# Side-chain changes in an antibody against a HicB antitoxin

The target is a type II toxin-antitoxin system HicB family antitoxin from Acidobacteriota, possibly a single domain of it. The binder is an antibody Fv, numbered sequentially along each chain. Binder residues are marked heavy or light, and unmarked residues belong to the target.

Target: MKKKLEYYLKLPYTLLVHRAADGVYEVSIAELDGCLSHGTTLEEALSMIEDAKRCWIEANLEAGDPIPKPDREYLTAMLELYDLHLARQQAV

Starting design: VH: QVQLQQPGAEVVKPGASVRLSCKASGYIFTFAIMNWVKQRPGQGLEWIGNIVLEDGETNHNEKFKSKATLTADTSSSTAYMQLSSLTSDDSAVYYCARQNILQFRFKYWGQGTTLTVSS VL: DVQMTQSPASLSVSVGETVTITCRASENIRKILAWYQQKQGKSPQLLVYAANSRAAGVPSRFSGSGSGTQYSLKINSLQSEDFGSYYCQHSTGFYTTFGSGTKLEIK

A model of the two together, with the target as the first chain:
């Protein structure tokens, strides 16, 4: 358990940070579905996502559920599609 | 934990309009996309369209562009789909399904609303 | 939009057999592909995303594979609870396409 946890904690997961219209900072880990945090300051949200990542991985290891590894090709596709979404909003 | 609540059934007359609802509970990021899916009895899944909750932008399957109007009310965490000019072909189960804008799958599904268009 | 071709449309198989369901895309979809299981009278449930990542709670007998235009869902040692319908999906946030489905029936 500890060895597997530390292995995944060191992997280069991607943090996605967004400031919502209401001023709340939303943070997620792109590869870990449902690994989320939020806060009224960026520092709070970033601190909470580290705890969320540890809890996410621990829960999945304990349940015997798979833990995704970073995949650069998939992440690049994800970010390109998001960029297209932003470009469409500006082209109005 | 995200949950999507839909009414179980709606019965409407041909030619009318209906507004189906999908209420989210739990924390939903503004990067969420609410998708709508149609399934006629014994048939497969057919994507209708979606709405990006942060900015209200919509995308439609061209087949449904004139049939379905998608809206959302962020204050009540509820997405809506209005179906117009109803015919018997619109009788189906309609699901809402949540997607994060950067995650290309529908993890959370409502239980579906069974729409019956009956004279 | 990308077209998804799913096969077979139905399968009649026995418990303990291994099943493979395929999905072909009209263009390279870079592993943006998910698989869903739908039991009769229920909502679809996510099985696999990103072509080969199992969702939480999904048994290890389910595995996804593929890249480019060709993808597969494999069910090893089929169990009685695995019968139902299966759908592949490509979803970009701008559009979504489902495969036509595969009905898996007990023999």
């Amino acid at each position: 358990m500890k060895k597997k946890l530390e292995y995944y904690l060191k992997l280069p997961y991607t943090l996605l940070v967004h400031r919502a219209a209401d001023g709340v900072y939303e943070v997620s880990i792109a590869e870990l579905d449902g690994c989320l945090s939020h806060g009224t300051t960026l520092e709070e949200a970033l601190s909470m996502i580290e705890d969320a990542k540890r809890c996410w991985i621990e829960a999945n290891l304990e349940a015997g559920d798979p833990i995704p590894k970073p995949d650069r090709e998939y992440l690049t596709a994800m970010l390109e599609l998001y960029d297209l979404h932003l470009a469409r909003q500006q082209a109005v | 934990q995200v949950q999507l609540q839909q009414p179980g059934a709606e019965v409407v007359k041909p030619g009318a309009s209906v507004r189906l609802s999908c209420k989210a509970s739990g924390y939903i990021f503004t990067f969420a996309i609410m998708n709508w899916v149609k399934q006629r009895p014994g048939q497969g899944l057919e994507w209708i369209g979606n709405i990006v909750l942060e900015d209200g932008e919509t995308n439609h399957n061209e087949k449904f562009k004139s049939k379905a109007t998608l809206t959302a009310d962020t204050s009540s965490s509820t997405a809506y789909m209005q179906l117009s000019s109803l015919t018997s072909d619109d009788s189906a189960v309609y699901y809402c399904a949540r997607q994060n804008i950067l995650q290309f799958r529908f993890k959370y599904w409502g239980q579906g609303t069974t729409l019956t268009v009956s004279s | 939009d990308v077209q998804m071709t799913q096969s077979p449309a139905s399968l009649s198989v026995s418990v303990g057999e291994t099943v493979t369901i395929t999905c072909r895309a009209s263009e390279n979809i870079r592993k943006i592909l998910a698989w869903y299981q739908q039991k009769q009278g229920k909502s679809p449930q996510l099985l696999v995303y990103a072509a080969n990542s199992r969702a939480a709670g999904v048994p290890s007998r389910f595995s996804g594979s593929g890249s480019g235009t060709q993808y597969s869902l494999k069910i090893n040692s089929l169990q009685s609870e695995d019968f139902g319908s299966y759908y592949c999906q490509h979803s970009t946030g701008f559009y979504t396409t489902f495969g036509s489905g595969t009905k898996l029936e007990i023999k």

Heavy CDR-H1 lies against the target's strands around H18 and E26. CDR-H2, CDR-H3 and the light chain cover the helical face from Y74 to Q89, while heavy R105 and heavy K107 pair with D33 in a loop.

Every structure and outcome here is computed rather than measured. Each candidate is compared with the parent sequence, the best design so far.

## Heavy F31I and light Y49W/F94I

Q: What do heavy F31I and light Y49W/F94I do?

A: Predicted binding is essentially unchanged. Heavy I31 keeps H18 but loses Y82, and light I94 trades L81 and L84 for R88. The larger light W49 rests against E31 and P68, perhaps compensating. The parent sequence stays.

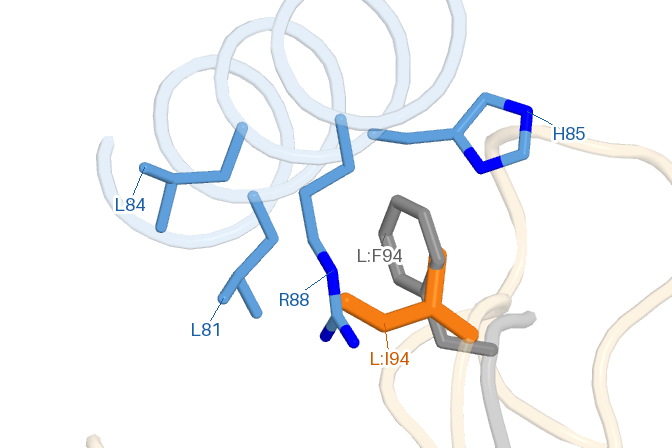
Light F94I, old side chain gray and new orange, with target L81, L84, H85 and R88 in blue. Throughout, dashed lines are the polar contacts of just the one model drawn; the description keeps to bonds found in a majority of the models.

## Heavy L102A/F104V and light A55P

Q: How does heavy L102A/F104V with light A55P fare?

A: It is a poorer predicted binder and is dropped. No reliable pose emerges. In the parent sequence, heavy L102 covers L16, M78 and Y82, and heavy F104 covers Y74, M78 and L81, so shrinking both plausibly leaves this hydrophobic patch unfilled. Light A55 only grazed P66.

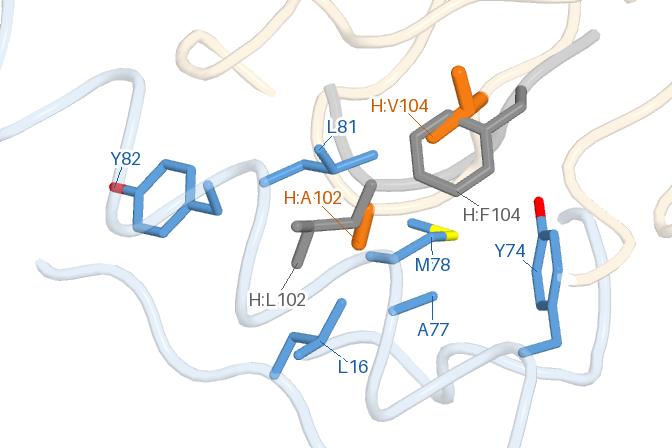
Heavy L102A/F104V with L16, Y74, M78, L81 and Y82.

## Heavy F31H and light I32F/R54S

Q: What follows from heavy F31H and light I32F/R54S?

A: Predicted binding is reduced, and the candidate is discarded. Its placement is uncertain. The original side chains touched H18 and Y82 (heavy F31), Y74 and A77 (light I32), and P66 (light R54). Histidine's polarity or phenylalanine's bulk might fit badly.

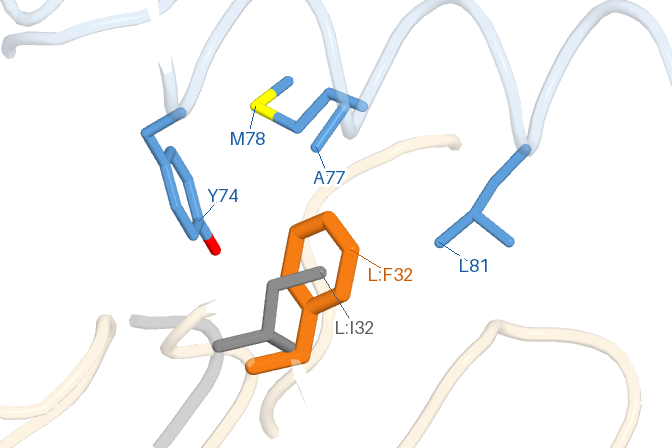
Light I32F with Y74, A77, M78 and L81.

## Heavy F31W/K107R and light R30Y

Q: Where does heavy F31W/K107R with light R30Y land?

A: It scores about level with the parent sequence, which stays. Heavy W31 retains H18 and Y82 and adds a backbone hydrogen bond to E26, while heavy R107 preserves the D33 salt bridge. Light Y30 lies on E73 and A77 but forfeits arginine's salt bridge with E80, possibly cancelling a gain.

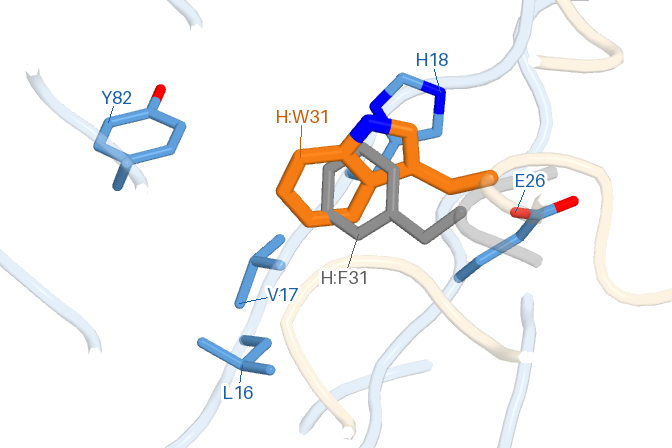
Heavy F31W with H18, E26 and Y82.

## Heavy T30D and light Y49R

Q: What about heavy T30D with light Y49R?

A: The two sequences are comparable by the score, so neither change is kept. Light R49, in the framework, gains a salt bridge with D33. Heavy D30 reaches A20 and the A21 backbone, but gives up threonine's side-chain hydrogen bonds to H18 and E26 and puts negative charge near E26.

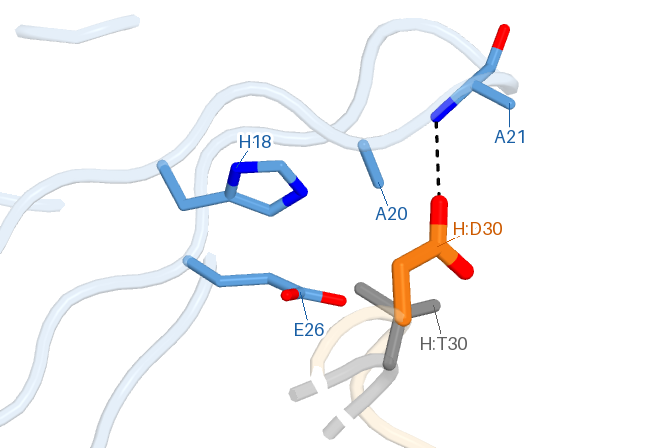
Heavy T30D with H18, A20, A21 and E26.

## Heavy Y27L/F31H and light K31W

Q: How do heavy Y27L/F31H and light K31W perform?

A: The candidate scores far below the parent sequence and is rejected. It has no dependable pose. It removes the heavy Y27 hydroxyl that bonded to E26, the heavy F31 ring against H18 and Y82, and the light K31 charge paired with D71. Any of these could matter.

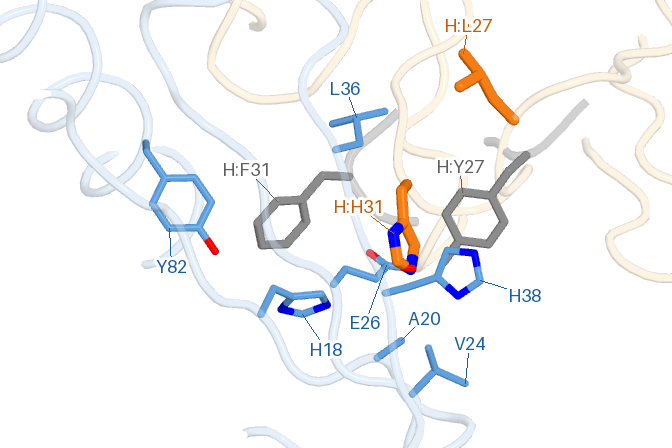
Heavy Y27L/F31H, laid onto the parent sequence's pose, with H18, E26, H38 and Y82.

## Heavy T30S/V52Y/R105Y

Q: What is the effect of heavy T30S/V52Y/R105Y?

A: Predicted binding is improved, and this becomes the parent sequence. Heavy S30 holds E26 but releases H18. Heavy Y52 replaces valine against H85, which heavy D55 and heavy E57 now also reach. Heavy Y105 meets D33 with a hydrogen bond instead of a salt bridge. No single change can be credited.

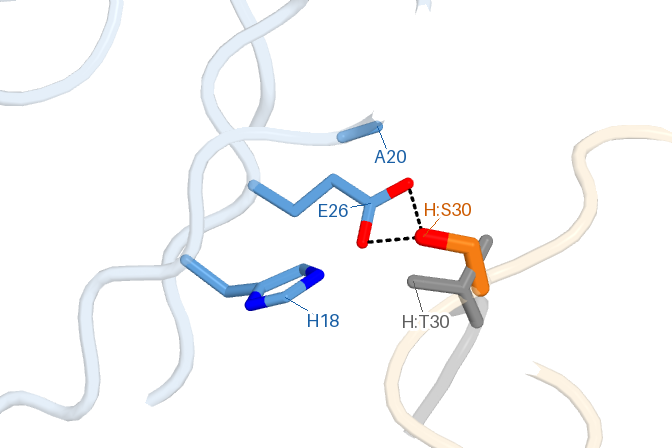
Heavy T30S with H18, A20 and E26.

## Heavy K107R

Q: What does heavy K107R do alone?

A: It gives a better predicted binder and is carried forward. Both lysine and arginine form the D33 salt bridge, but arginine's broad guanidinium group may suit the carboxylate better. Elsewhere, heavy E54 settles against H18 and heavy L102 against L79.

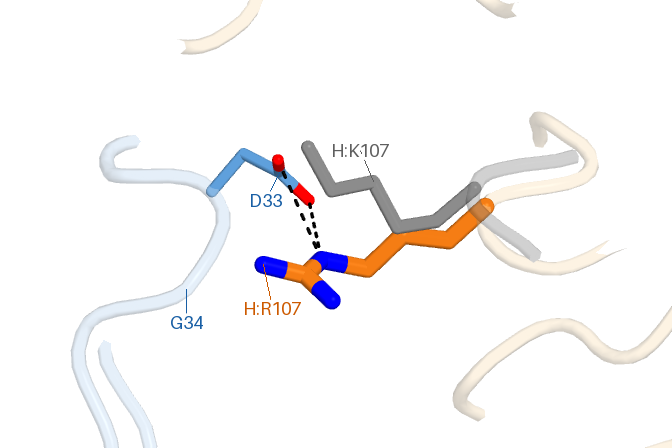
Heavy K107R with D33 and G34.

## Heavy F31W and light S53N

Q: How does heavy F31W fare beside light S53N?

A: The pair is superior by the score, and both are kept. Heavy W31 still covers H18 and Y82, adding a hydrogen bond to Y82 and a backbone bond to E26. Light N53 rests on P68, which serine only brushed. Either change could be responsible.

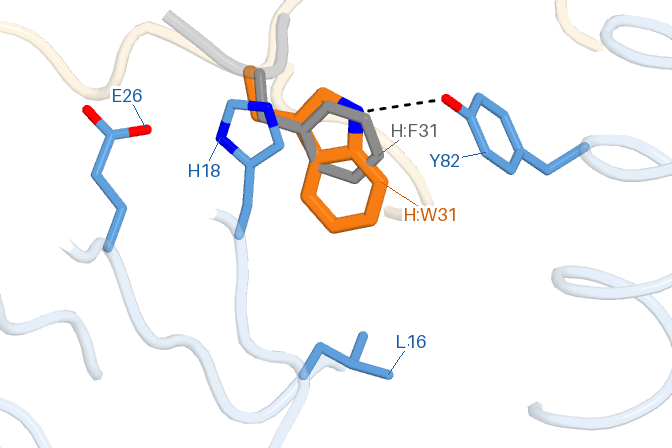
Heavy F31W with L16, H18, E26 and Y82.

## Heavy Y52L/E54D/L102G

Q: What comes of heavy Y52L/E54D/L102G?

A: This candidate is inferior by the score and is set aside. Heavy L52 loses H85, and the shorter heavy D54 loses the H18 hydrogen bond. Heavy G102 has no side chain to fill leucine's place among L16, M78, L79 and Y82, a likely cost.

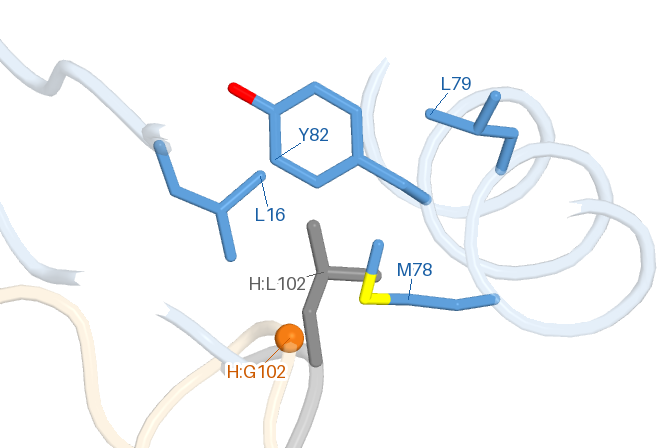
Heavy L102G with L16, M78, L79 and Y82.

## Heavy F29Y/D55N/I101F

Q: How does heavy F29Y/D55N/I101F compare?

A: It scores above the parent sequence and replaces it. Heavy Y29 keeps its strand contacts and adds a hydrogen bond to S28. Heavy F101 spans Y82 and H85, where isoleucine reached only Y82. These gains may outweigh the hydrogen bonds lost by heavy N55 (H85, Q89) and heavy W31 (E26, Y82).

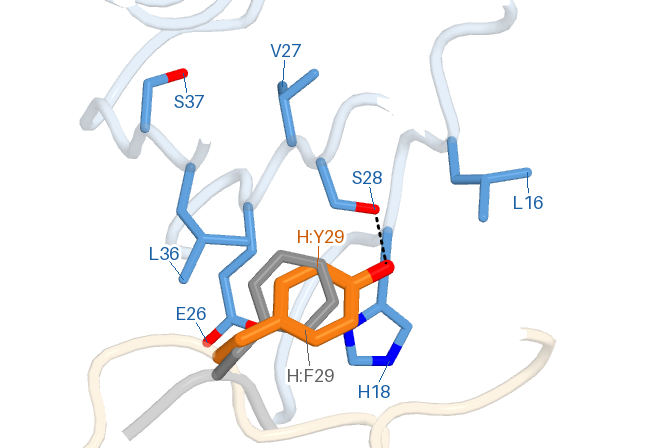
Heavy F29Y with E26, V27, S28 and L36.

## Light R30I

Q: What happens with light R30I?

A: Predicted binding is reduced, so arginine stays. Isoleucine cannot form the E80 salt bridge and hardly reaches E73 and A77. This acidic stretch of helix appears to favor a long, positive side chain, consistent with light R30Y having offset a gain earlier.

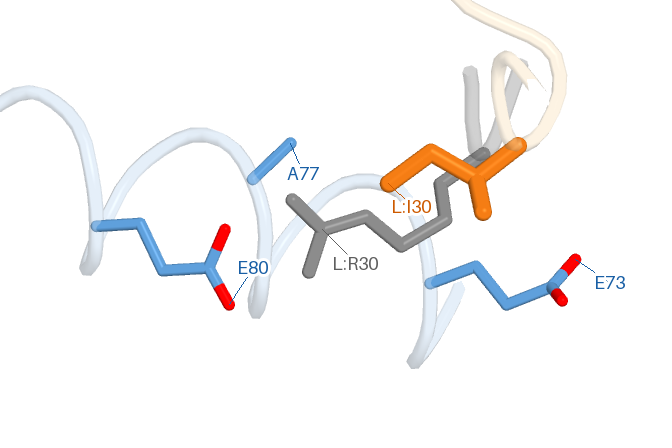
Light R30I with E73, A77 and E80.

## Heavy I28V

Q: Does heavy I28V matter?

A: Predicted binding is about the same, and the change is not adopted. Valine loses isoleucine's contacts with L36 and H38 and only skims E26, suggesting that this packing contributes little.

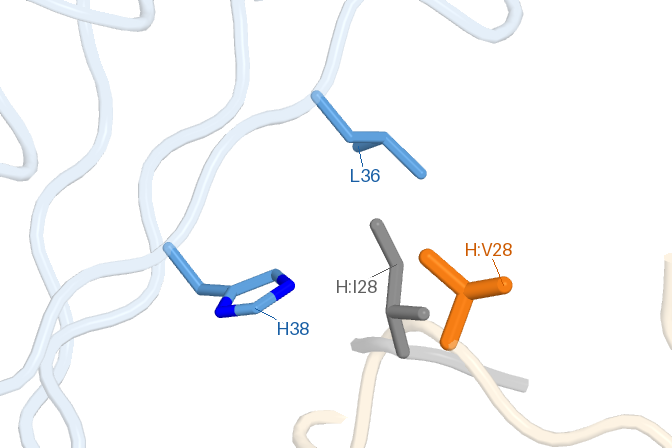
Heavy I28V with L36 and H38.

## Heavy Y105S and light T92Y/F94V

Q: What results from heavy Y105S with light T92Y/F94V?

A: It is a far poorer predicted binder and is dropped. Heavy S105 still bonds to D33 but no longer packs there, and light V94 loses L81 and R88. Light Y92 adds A77 and a hydrogen bond to E80, yet the pose shifts. Lost aromatic packing or crowding by the new tyrosine could be the cause.

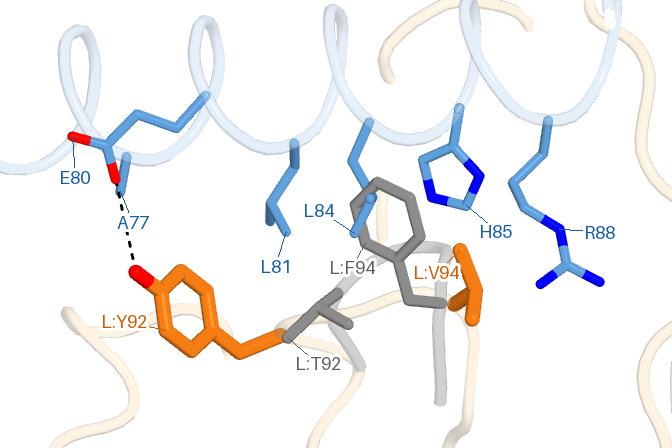
Light T92Y/F94V with A77, E80, L81, L84, H85 and R88.

## Heavy Y52D

Q: What does heavy Y52D do?

A: Predicted binding holds roughly steady, and the parent sequence remains. Aspartate scarcely contacts H85, heavy Y29 loses its S28 bond, and heavy W31 leaves Y82. The contacts do not explain this tolerance, but the tyrosine seems dispensable.

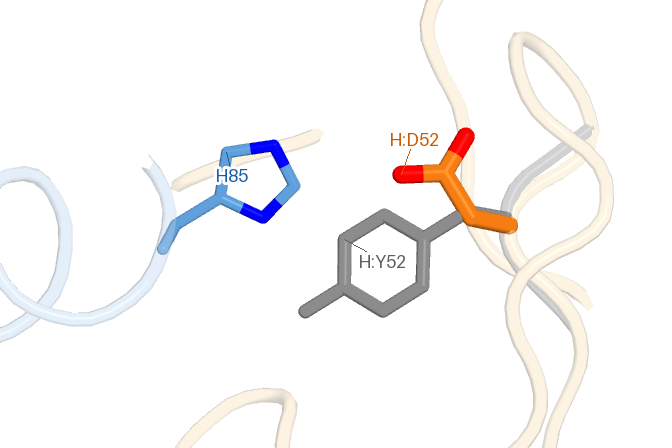
Heavy Y52D with H85.

## The final design

The best design carries heavy F29Y/T30S/F31W/V52Y/D55N/I101F/R105Y/K107R and light S53N. It scores far above the start, with a confidently predicted interface.

Final design: VH: QVQLQQPGAEVVKPGASVRLSCKASGYIYSWAIMNWVKQRPGQGLEWIGNIYLENGETNHNEKFKSKATLTADTSSSTAYMQLSSLTSDDSAVYYCARQNFLQFYFRYWGQGTTLTVSS VL: DVQMTQSPASLSVSVGETVTITCRASENIRKILAWYQQKQGKSPQLLVYAANNRAAGVPSRFSGSGSGTQYSLKINSLQSEDFGSYYCQHSTGFYTTFGSGTKLEIK

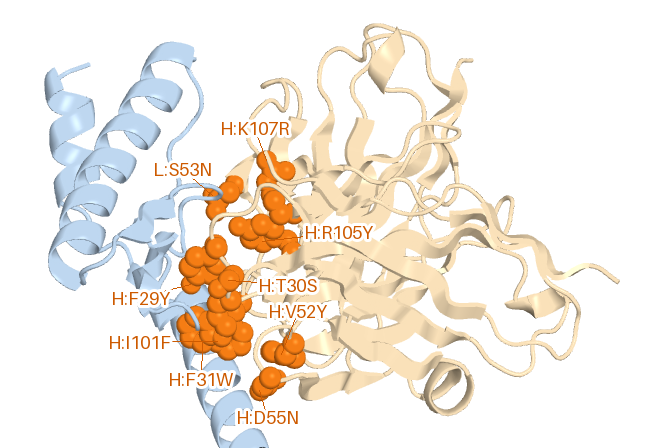
The final complex, target pale blue and binder pale orange, with changed side chains as orange spheres.

## What this target wants

The predictions favor large hydrophobic side chains against L16 and the M78 to H85 face, supplied by heavy F101, L102 and F104 and light F94. Along the strands they favor aromatics at heavy 29 and 31, and a small hydroxyl at heavy 30 facing E26.

The clearest evidence, from single changes, favors arginine at heavy 107 for D33 and at light 30 for E80. Heavy Y105 also meets D33, and light K31 pairs with D71. Heavy 28 and 52 appear more tolerant.

The predictions argue against an aliphatic replacement for light R30. They also disfavor shrinking heavy L102 or F104, histidine at heavy 31, and replacing the heavy Y105 and light F94 rings together, though these were tested only alongside other changes.